The target is the IIB component of a galactitol-specific phosphotransferase system, part of the machinery bacteria use to import and phosphorylate sugars. The site is a largely hydrophobic stretch of helix and loop, bordered by a lysine-bearing helix and loops with accessible backbone.

Target sequence: MKKQIIVACGGGIATSTIIASKVEKILEDNKIDASIIQCRVSEIDSHKDNADLIISSANLKKDYGVPVLQAISFISGVGVEETRKKIIEILKK

Starting antibody Fv: VH: QVQLVQSGAEVKKPGSSVKVSCKASGGFYGNDVINWVRQAPGQGLEWMGGIKLMYGYTNYAQKFQGRVTITADKSTSTAYMELSSLRSEDTAVYYCARLGYDEETGELMGMVWGQGTTVTVSS VL: QSVLTQPPSASGTPGQRVTISCSGSSSNAGFRNLNWYQQLPGTAPKLLIYDYNKRPSGVPDRFSGSKSGTSASLAISGLQSEDEADYYCAALDVNKDERVFGGGIKLTVL

This is the structural model for those sequences.
């Protein structure tokens, strides 16, 4: 079954593009069949019912009923491997 | 306002190690990173590695992998950089720099530099 | 290897506009979050511009940044003698997850 990942930005769309690029590489390297939707934080509720994971640089405090991961490590360059492992773990369950 | 205060200058012999401290006056915050950057005399800036203060996750430049160790102590709000197997080419000013990330948006909010620590490696 | 290239020096006269360049290698589309730093003699670097074109509080608006492809530019309008400094670009290499500095450029105000 194909997984769906929401990549959400809090301010501008530019940081979500960095995150989406890193996620695409993770999916390819681990042969996970998934699609990525980039949206604003305000738009997450429109997509969440089909989502398996929400990723953002923003700290999303709302309970969406879907795992949420803050991925500042993809922007800072520190903690990337730990974030990658979490993404794989969530998507392979 | 967060300030970074570094330990004092050091004179070291080749083959020894140096450990530079960087105390953050405002404490540690969850997404903040301390980077370590050095500058040899008359040369440019060179990134060595960084640490995510709250979780202790590190990342090192490949050039320094195996010689550099970056740590943080939450109880003292202090980060450390240790460089081993010192050579004369390691003579430089060593800076810590703190990048603050907005907890809500994840955008870089600001950057604060320590005053620098001069390390001289001489035989 | 990822490299950010800057010319070694630039010059301008007071009141003029100067543009300082920073470029990735031809194969390196992977640089992100490019910052500009000013380093006055004998001091720690100071952040001038972050994420290509954003200016932190306290930096005059005569400093501006822009992006074109793999290249970035820092423009200084109304050049002043106190702008004489070394200027560094730096970015995250997203493929290696390493911060990379350019070699720096010495700006002389004539």
């Amino acid at each position: 079954m194909k997984k769906q990942i929401i990549v959400a930005c809090g301010g501008g769309i530019a940081t979500s593009t960095i995150i989406a690029s890193k996620v695409e590489k993770i999916l390819e390297d681990n042969k996970i069949d998934a699609s990525i939707i980039q949206c604003r934080v305000s738009e997450i509720d429109s997509h969440k019912d089909n989502a398996d994971l929400i990723i953002s640089s923003a700290n999303l405090k709302k309970d969406y009923g879907v795992p949420v991961l803050q991925a500042i490590s993809f922007i800072s360059g520190v903690g990337v491997e730990e974030t990658r492992k979490k993404i794989i773990e969530i998507l392979k369950k | 306002q967060v300030q970074l205060v570094q330990s004092g200058a050091e004179v070291k012999k080749p083959g020894s190690s140096v450990k530079v401290s960087c105390k953050a006056s405002g404490g540690f915050y969850g997404n903040d990173v301390i980077n370590w950057v050095r500058q040899a005399p008359g040369q440019g800036l060179e990134w060595m590695g960084g640490i995510k203060l709250m979780y202790g996750y590190t990342n090192y430049a490949q050039k320094f992998q195996g010689r550099v160790t970056i740590t943080a102590d939450k109880s003292t709000s202090t980060a450390y950089m240790e460089l081993s197997s010192l050579r004369s080419e390691d003579t430089a000013v060593y800076y810590c720099a703190r990048l603050g990330y907005d907890e809500e948006t994840g955008e870089l909010m600001g950057m604060v530099w320590g005053q620098g620590t001069t390390v001289t490696v001489s035989s | 290897q990822s490299v950010l290239t800057q010319p070694p020096s630039a010059s301008g006269t007071p009141g003029q506009r100067v543009t300082i360049s920073c470029s990735g290698s031809s194969s390196n589309a992977g640089f992100r979050n490019l910052n500009w730093y000013q380093q006055l003699p004998g001091t720690a670097p100071k952040l001038l511009i972050y994420d290509y074109n954003k200016r932190p509080s306290g930096v005059p608006d005569r400093f501006s940044g822009s992006k074109s492809g793999t290249s970035a530019s820092l423009a200084i309008s109304g050049l002043q003698s106190e702008d004489e400094a070394d200027y560094y670009c730096a970015a995250l290499d997203v493929n290696k997850d390493e911060r990379v500095f350019g070699g720096g450029i010495k700006l002389t105000v004539l």

Numbering runs sequentially along each chain. Binder residues carry a VH or VL prefix, and the rest belong to the target, where the site centres on I72 through V80. Nothing here is measured in a lab: both the structures and the outcomes are computed. Each candidate is built on, and compared with, the best design so far, called the reference.

## Candidate 1: VH G106S and VL D97S

VH G106 grazes S57 and I72, while VL D97 forms a salt bridge with K22 and rests against V80. With serine at both positions, predicted binding is sharply down. No reliable pose emerges. Losing the charge pair or glycine's flexibility could be responsible.

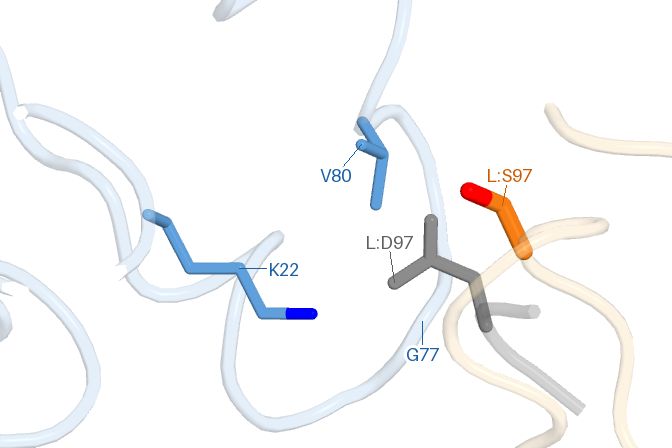
VL D97S near K22, G77 and V80, with the old side chain gray, the new one orange and target residues blue. In every panel, a dashed line is a polar contact in that particular model; some don't hold up in repeat predictions, and the text doesn't count them.

## Candidate 2: VL D97W and VL R99T

VL D97 pairs with K22, and VL R99 hydrogen-bonds to the I75 backbone. This variant will presumably bind on par with the reference, which stays. The tryptophan lies against K22, F74, G77 and V80, while the threonine makes no lasting contact. Added packing may offset the lost polar bonds.

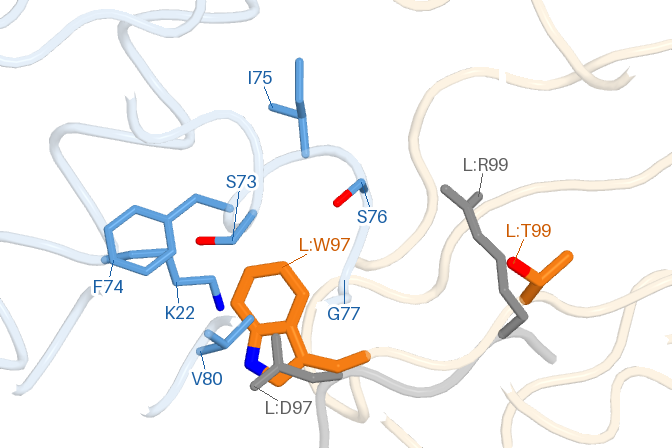
VL D97W and VL R99T beside K22, F74, I75 and V80.

## Candidate 3: VL R99W

Here the arginine bonded to the I75 backbone changes alone. Should the binder carry VL R99W, its predicted affinity will rise greatly, making this the new reference.

The tryptophan hydrogen-bonds to the S76 backbone. VH N31 gains a bond to Q70 and the third VH loop rearranges its contacts, but both also happen in candidate 2. The advantage may come from a large aromatic ring suiting these hydrophobic surroundings.

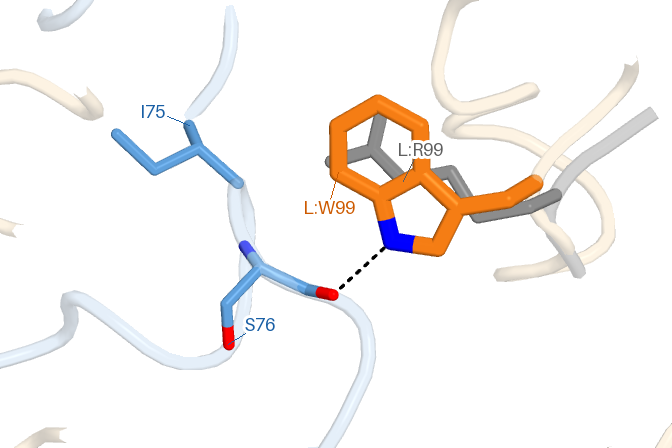
VL R99W beside I75 and S76.

## Candidate 4: VH N31Y

VH N31 hydrogen-bonds to Q70 and touches I72. Bearing tyrosine there, the binder is predicted to bind much less strongly. The ring contacts Q70 and bonds to target N59 but leaves I72, and VH E107 loses a bond to T15. In this background, fitting the ring seems to disturb other contacts.

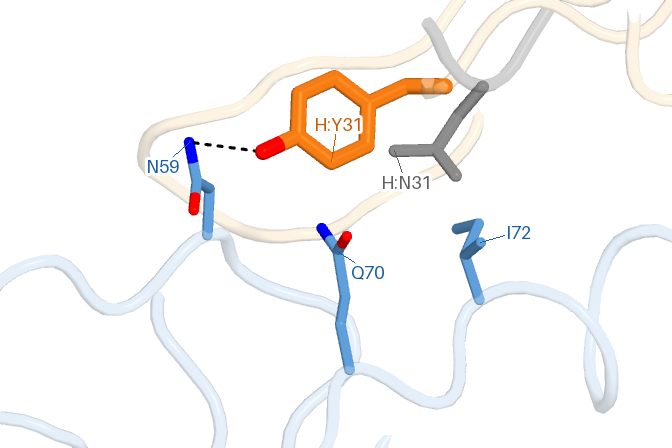
VH N31Y among target N59, Q70 and I72.

## Candidate 5: VL R32I

VL R32 lies against A14 and I18 and hydrogen-bonds to T15. The binder is modified to isoleucine here, and its computed affinity falls steeply. The complex cannot be placed with confidence. Isoleucine probably lacks the reach and polar tip this helix favors.

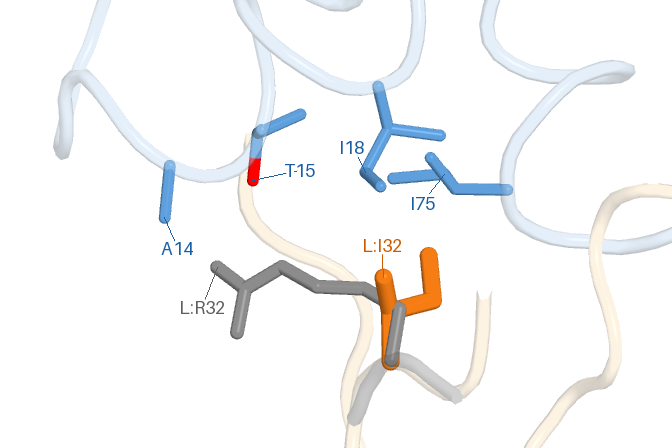
VL R32I, overlaid on the reference pose, near A14, T15 and I18.

## Candidate 6: VL N33G

VL N33 only brushes I75. Once it becomes glycine, the modelled interaction is weakened. Glycine makes no consistent contact, and VH L108 comes away from I72, so the asparagine may help support neighbouring loops.

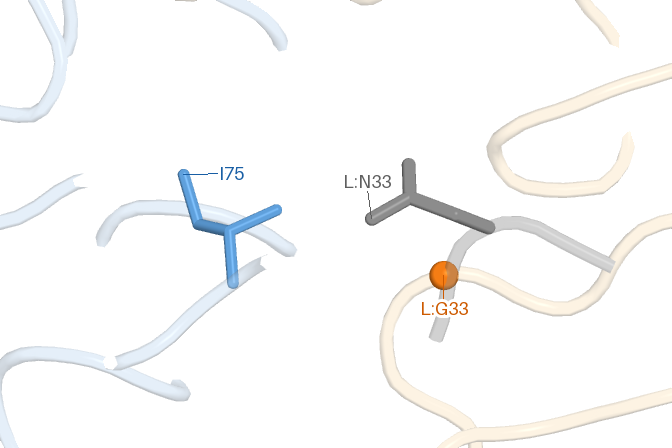
VL N33G beside I75.

## Candidate 7: VL L92T

VL L92 sits against I75, S76 and G77. With threonine in its place, expected binding is far below the reference. There is no trustworthy pose to inspect, but a shorter, more polar side chain plausibly leaves this central patch poorly covered.

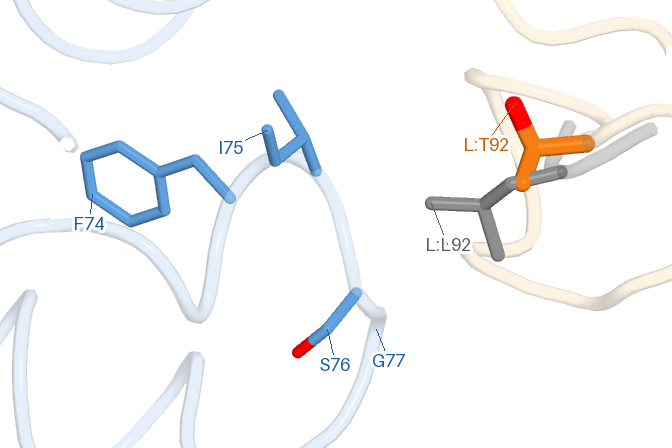
VL L92T, overlaid on the reference pose, near I75, S76 and G77.

## Candidate 8: VH K52H and VH N59Q

VH K52 skims I72 and V78, while VH N59 bonds to the G77 backbone and touches V78. The variant is expected to bind more weakly than the reference. Histidine stays marginal, and glutamine touches G77 and V78 without the hydrogen bond. Its extra length may misplace the amide, though either change could contribute.

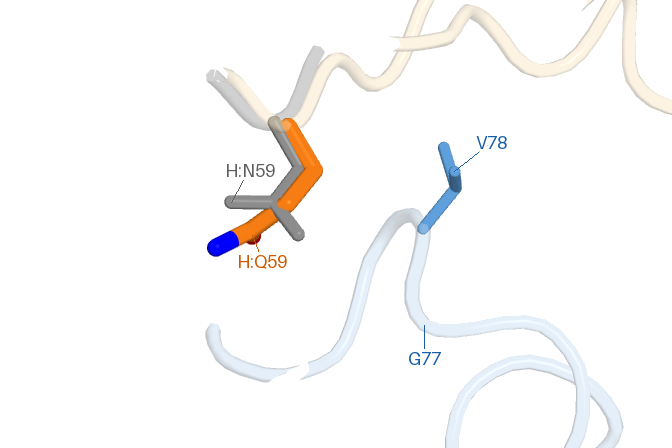
VH N59Q beside G77 and V78.

## Candidate 9: VL N28I and VL V94T

VL N28 has no stable target contact. VL V94 touches I18 and bonds to K22 through its own backbone. Should the binder carry both changes, its predicted affinity will rise, so both are kept. Threonine retains the K22 bond, and isoleucine stays off the target. The contacts do not explain the gain.

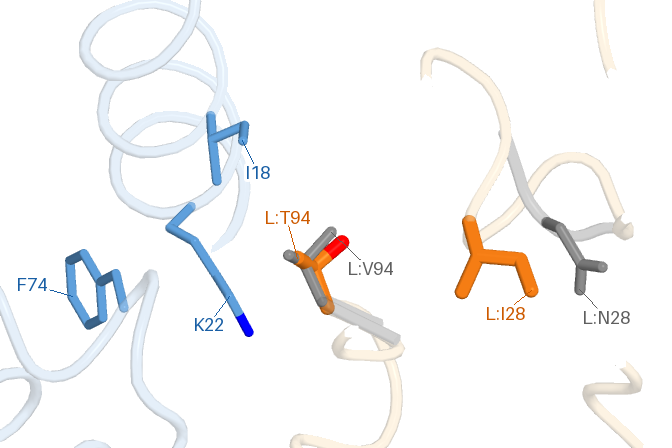
VL V94T and VL N28I, with I18, K22 and F74.

## Candidate 10: VH E104I and VL L92Q

VH E104 grazes G10 and A58, and VL L92 covers I75 through G77. Bearing both changes, the binder is modelled to bind less strongly. Isoleucine makes a backbone bond with target N59, and glutamine bonds to K22 and the I75 backbone. These may not repay the lost leucine packing, although the third VH loop also loses contacts.

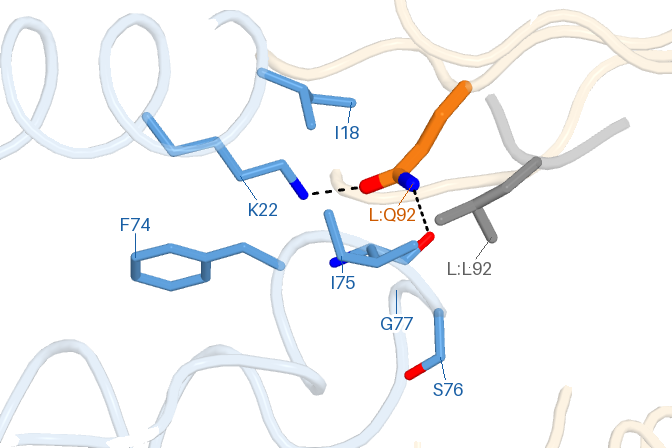
VL L92Q near K22, I75, S76 and G77.

## Candidate 11: VH N31Y

In the current reference, VH N31 still bonds to Q70 and touches I72. Tyrosine goes into this background, and computed affinity falls heavily. The binder adopts a different pose, with the ring against T17, A20, S21, E24 and Q38. This suggests the original arrangement accommodates it poorly here.

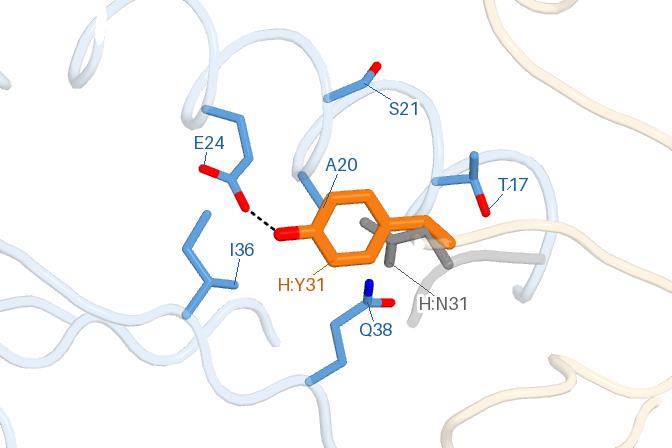
VH N31Y near T17, S21 and E24, with the old binder overlaid on the new pose.

## Candidate 12: VH E104D and VH L108I

VH E104 lightly touches G10 and A58, while VH L108 rests on I72 and I75. Once both changes are made, the predicted interaction is about the same, and the reference stays. Aspartate remains peripheral, and isoleucine keeps both contacts and adds S76. Each swap apparently preserves the chemistry that matters.

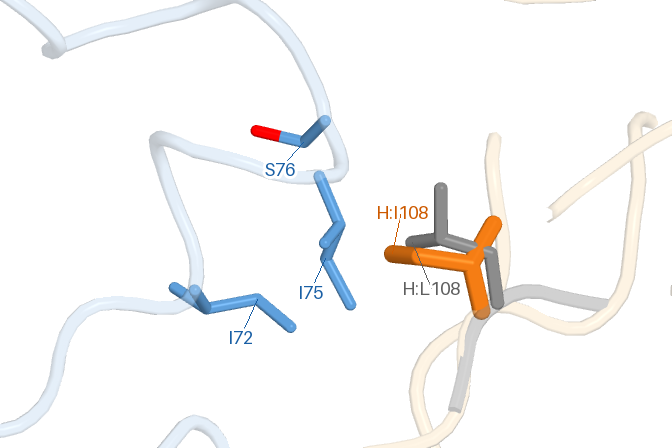
VH L108I against I72, I75 and S76.

## Candidate 13: VH K52E and VL T94V

VH K52 brushes I72, S73 and V78, and the VL T94 backbone bonds to K22. With these changes, predicted binding is roughly flat, so neither is kept. Glutamate settles against V78. Valine keeps the K22 bond, which needs no particular side-chain group.

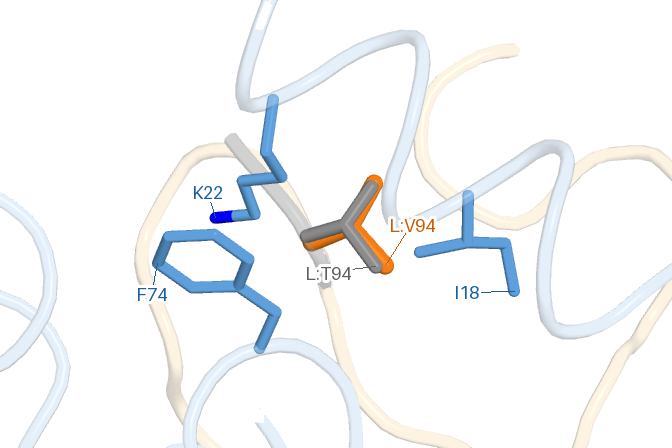
VL T94V near I18, K22 and F74.

## Candidate 14: VH E107R and VL T94V

VH E107 hydrogen-bonds to T15, and VL T94 to K22. This variant will presumably bind far more weakly. The pose shifts, bringing arginine to the backbone of F74 and I75, and valine onto I72 and I75. Since valine is tolerated in candidate 13, the charge reversal is the likelier cause.

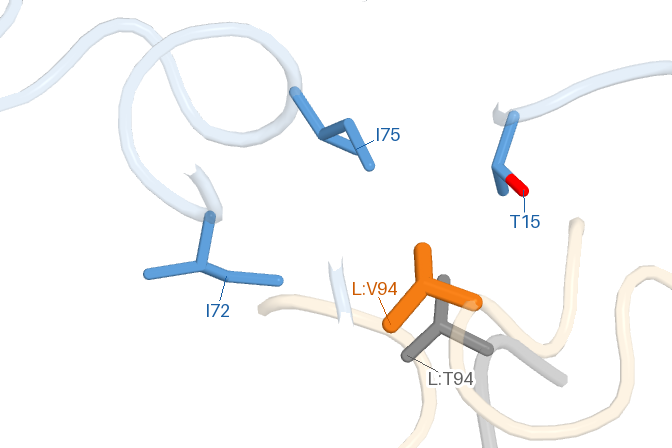
VL T94V with T15, I72 and I75, the old binder overlaid on the new pose.

## Candidate 15: VH L108W

VH L108 contacts both I72 and I75. Should the binder carry tryptophan here, its computed affinity will drop sharply. The ring keeps only I75, and the loop loses backbone bonds to target S57 and N59. It is probably too bulky for the space.

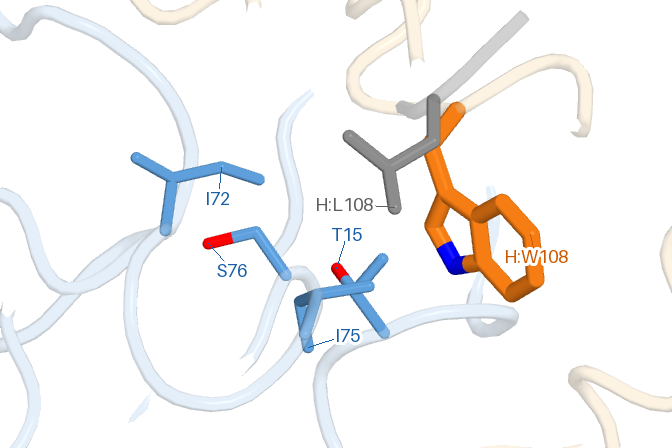
VH L108W near I72, I75 and S76.

## Candidate 16: VH G50I and VH Y57V

VH G50 just reaches V78, while VH Y57 lies against G79 and E82. Bearing both changes, the binder is predicted to bind far less strongly. Its pose is uncertain. Crowding near V78, loss of the aromatic surface, or both could be the cause.

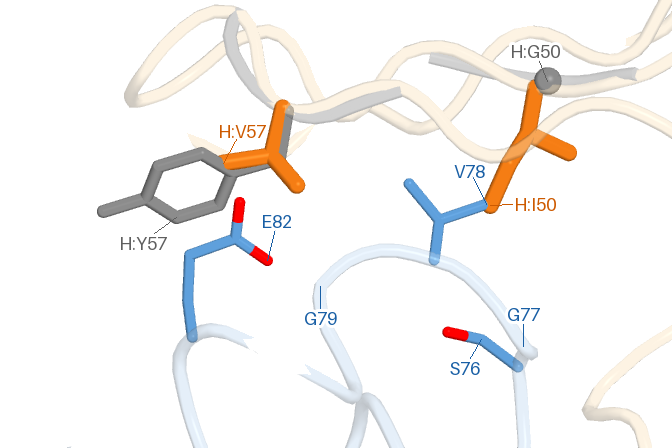
VH Y57V and VH G50I, overlaid on the reference pose, near V78, G79 and E82.

## Candidate 17: VH N31Y and VH K52E

VH N31 engages Q70 and I72, and VH K52 skims I72, S73 and V78. Once both are changed, the modelled interaction is strengthened, and this becomes the reference.

Tyrosine now lies against Q70 and I72, glutamate meets V78, and VH Y101 gains a bond to the backbone of target N59. Only VH K52E separates this design from candidate 11, yet it brings no evident gain in candidate 13. The changes appear to cooperate, perhaps because replacing lysine lets the ring settle beside I72.

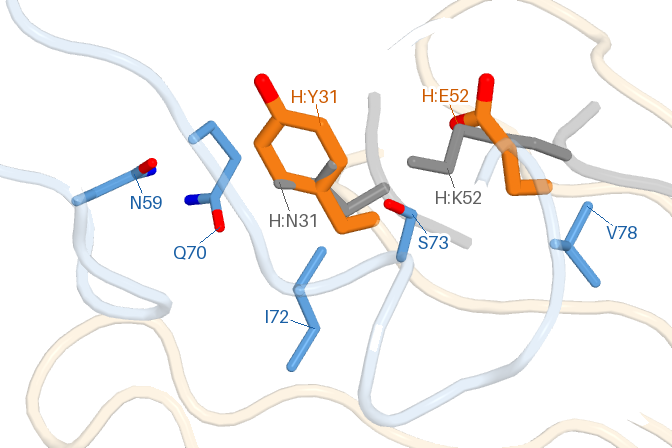
VH N31Y and VH K52E around Q70, I72 and V78.

## Candidate 18: VH L108Q and VL D97E

VH L108 covers I72, I75 and S76, while VL D97 pairs with K22 and touches G77 and V80. The binder takes both changes, and its expected affinity falls steeply. Glutamate keeps the K22 salt bridge and adds one to R84. Glutamine loses hold of the target, and VH Y101 loses hydrogen bonds. The missing hydrophobic contact is the likelier cause, though it is not tested alone.

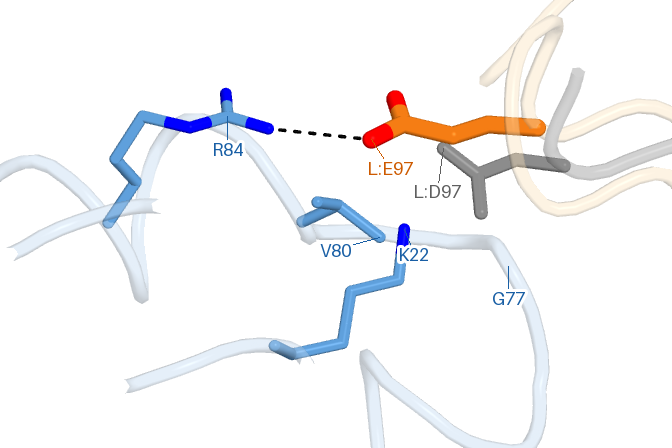
VL D97E near K22, V80 and R84.

## What the target wants

The best design is candidate 17, predicted to bind far better than the start. It carries VH N31Y, VH K52E, VL N28I, VL V94T and VL R99W.

Final sequence: VH: QVQLVQSGAEVKKPGSSVKVSCKASGGFYGYDVINWVRQAPGQGLEWMGGIELMYGYTNYAQKFQGRVTITADKSTSTAYMELSSLRSEDTAVYYCARLGYDEETGELMGMVWGQGTTVTVSS VL: QSVLTQPPSASGTPGQRVTISCSGSSSIAGFRNLNWYQQLPGTAPKLLIYDYNKRPSGVPDRFSGSKSGTSASLAISGLQSEDEADYYCAALDTNKDEWVFGGGIKLTVL

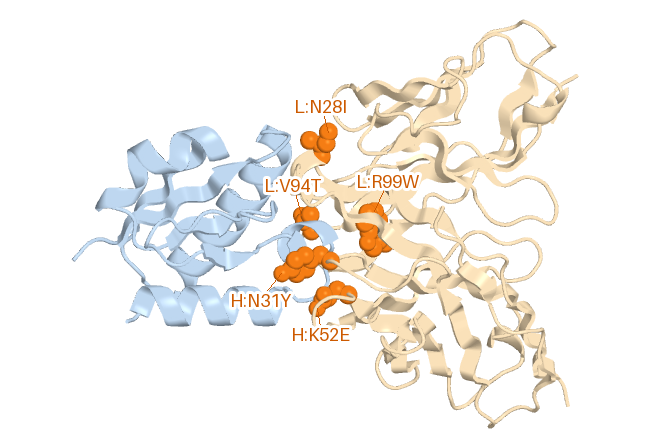
The final complex, with the target pale blue, the binder pale orange and side chains that differ from the start as orange spheres.

The predictions favor medium-sized hydrophobic side chains over the centre of the site: leucine at VL 92, and leucine or isoleucine at VH 108. Tryptophan at VL 99 gives the clearest single gain, though it is not among the final design's main contacts and may partly support the binder's own structure. Tyrosine at VH 31 is favored only alongside glutamate at VH 52.

Around that centre, the favored design keeps well-placed polar partners: VH N59 for the G77 backbone, VH E107 for T15, VL D97 for K22, and VH Y101 for Q70 and nearby backbone. VH Y57 and VL R32 cover the edges.

The predictions argue against polar side chains at VL 92, a bulky or polar one at VH 108, isoleucine at VL 32, glycine at VL 33 and, probably, a positive charge at VH 107. Extra hydrogen bonds or salt bridges do not appear to make up for lost central packing.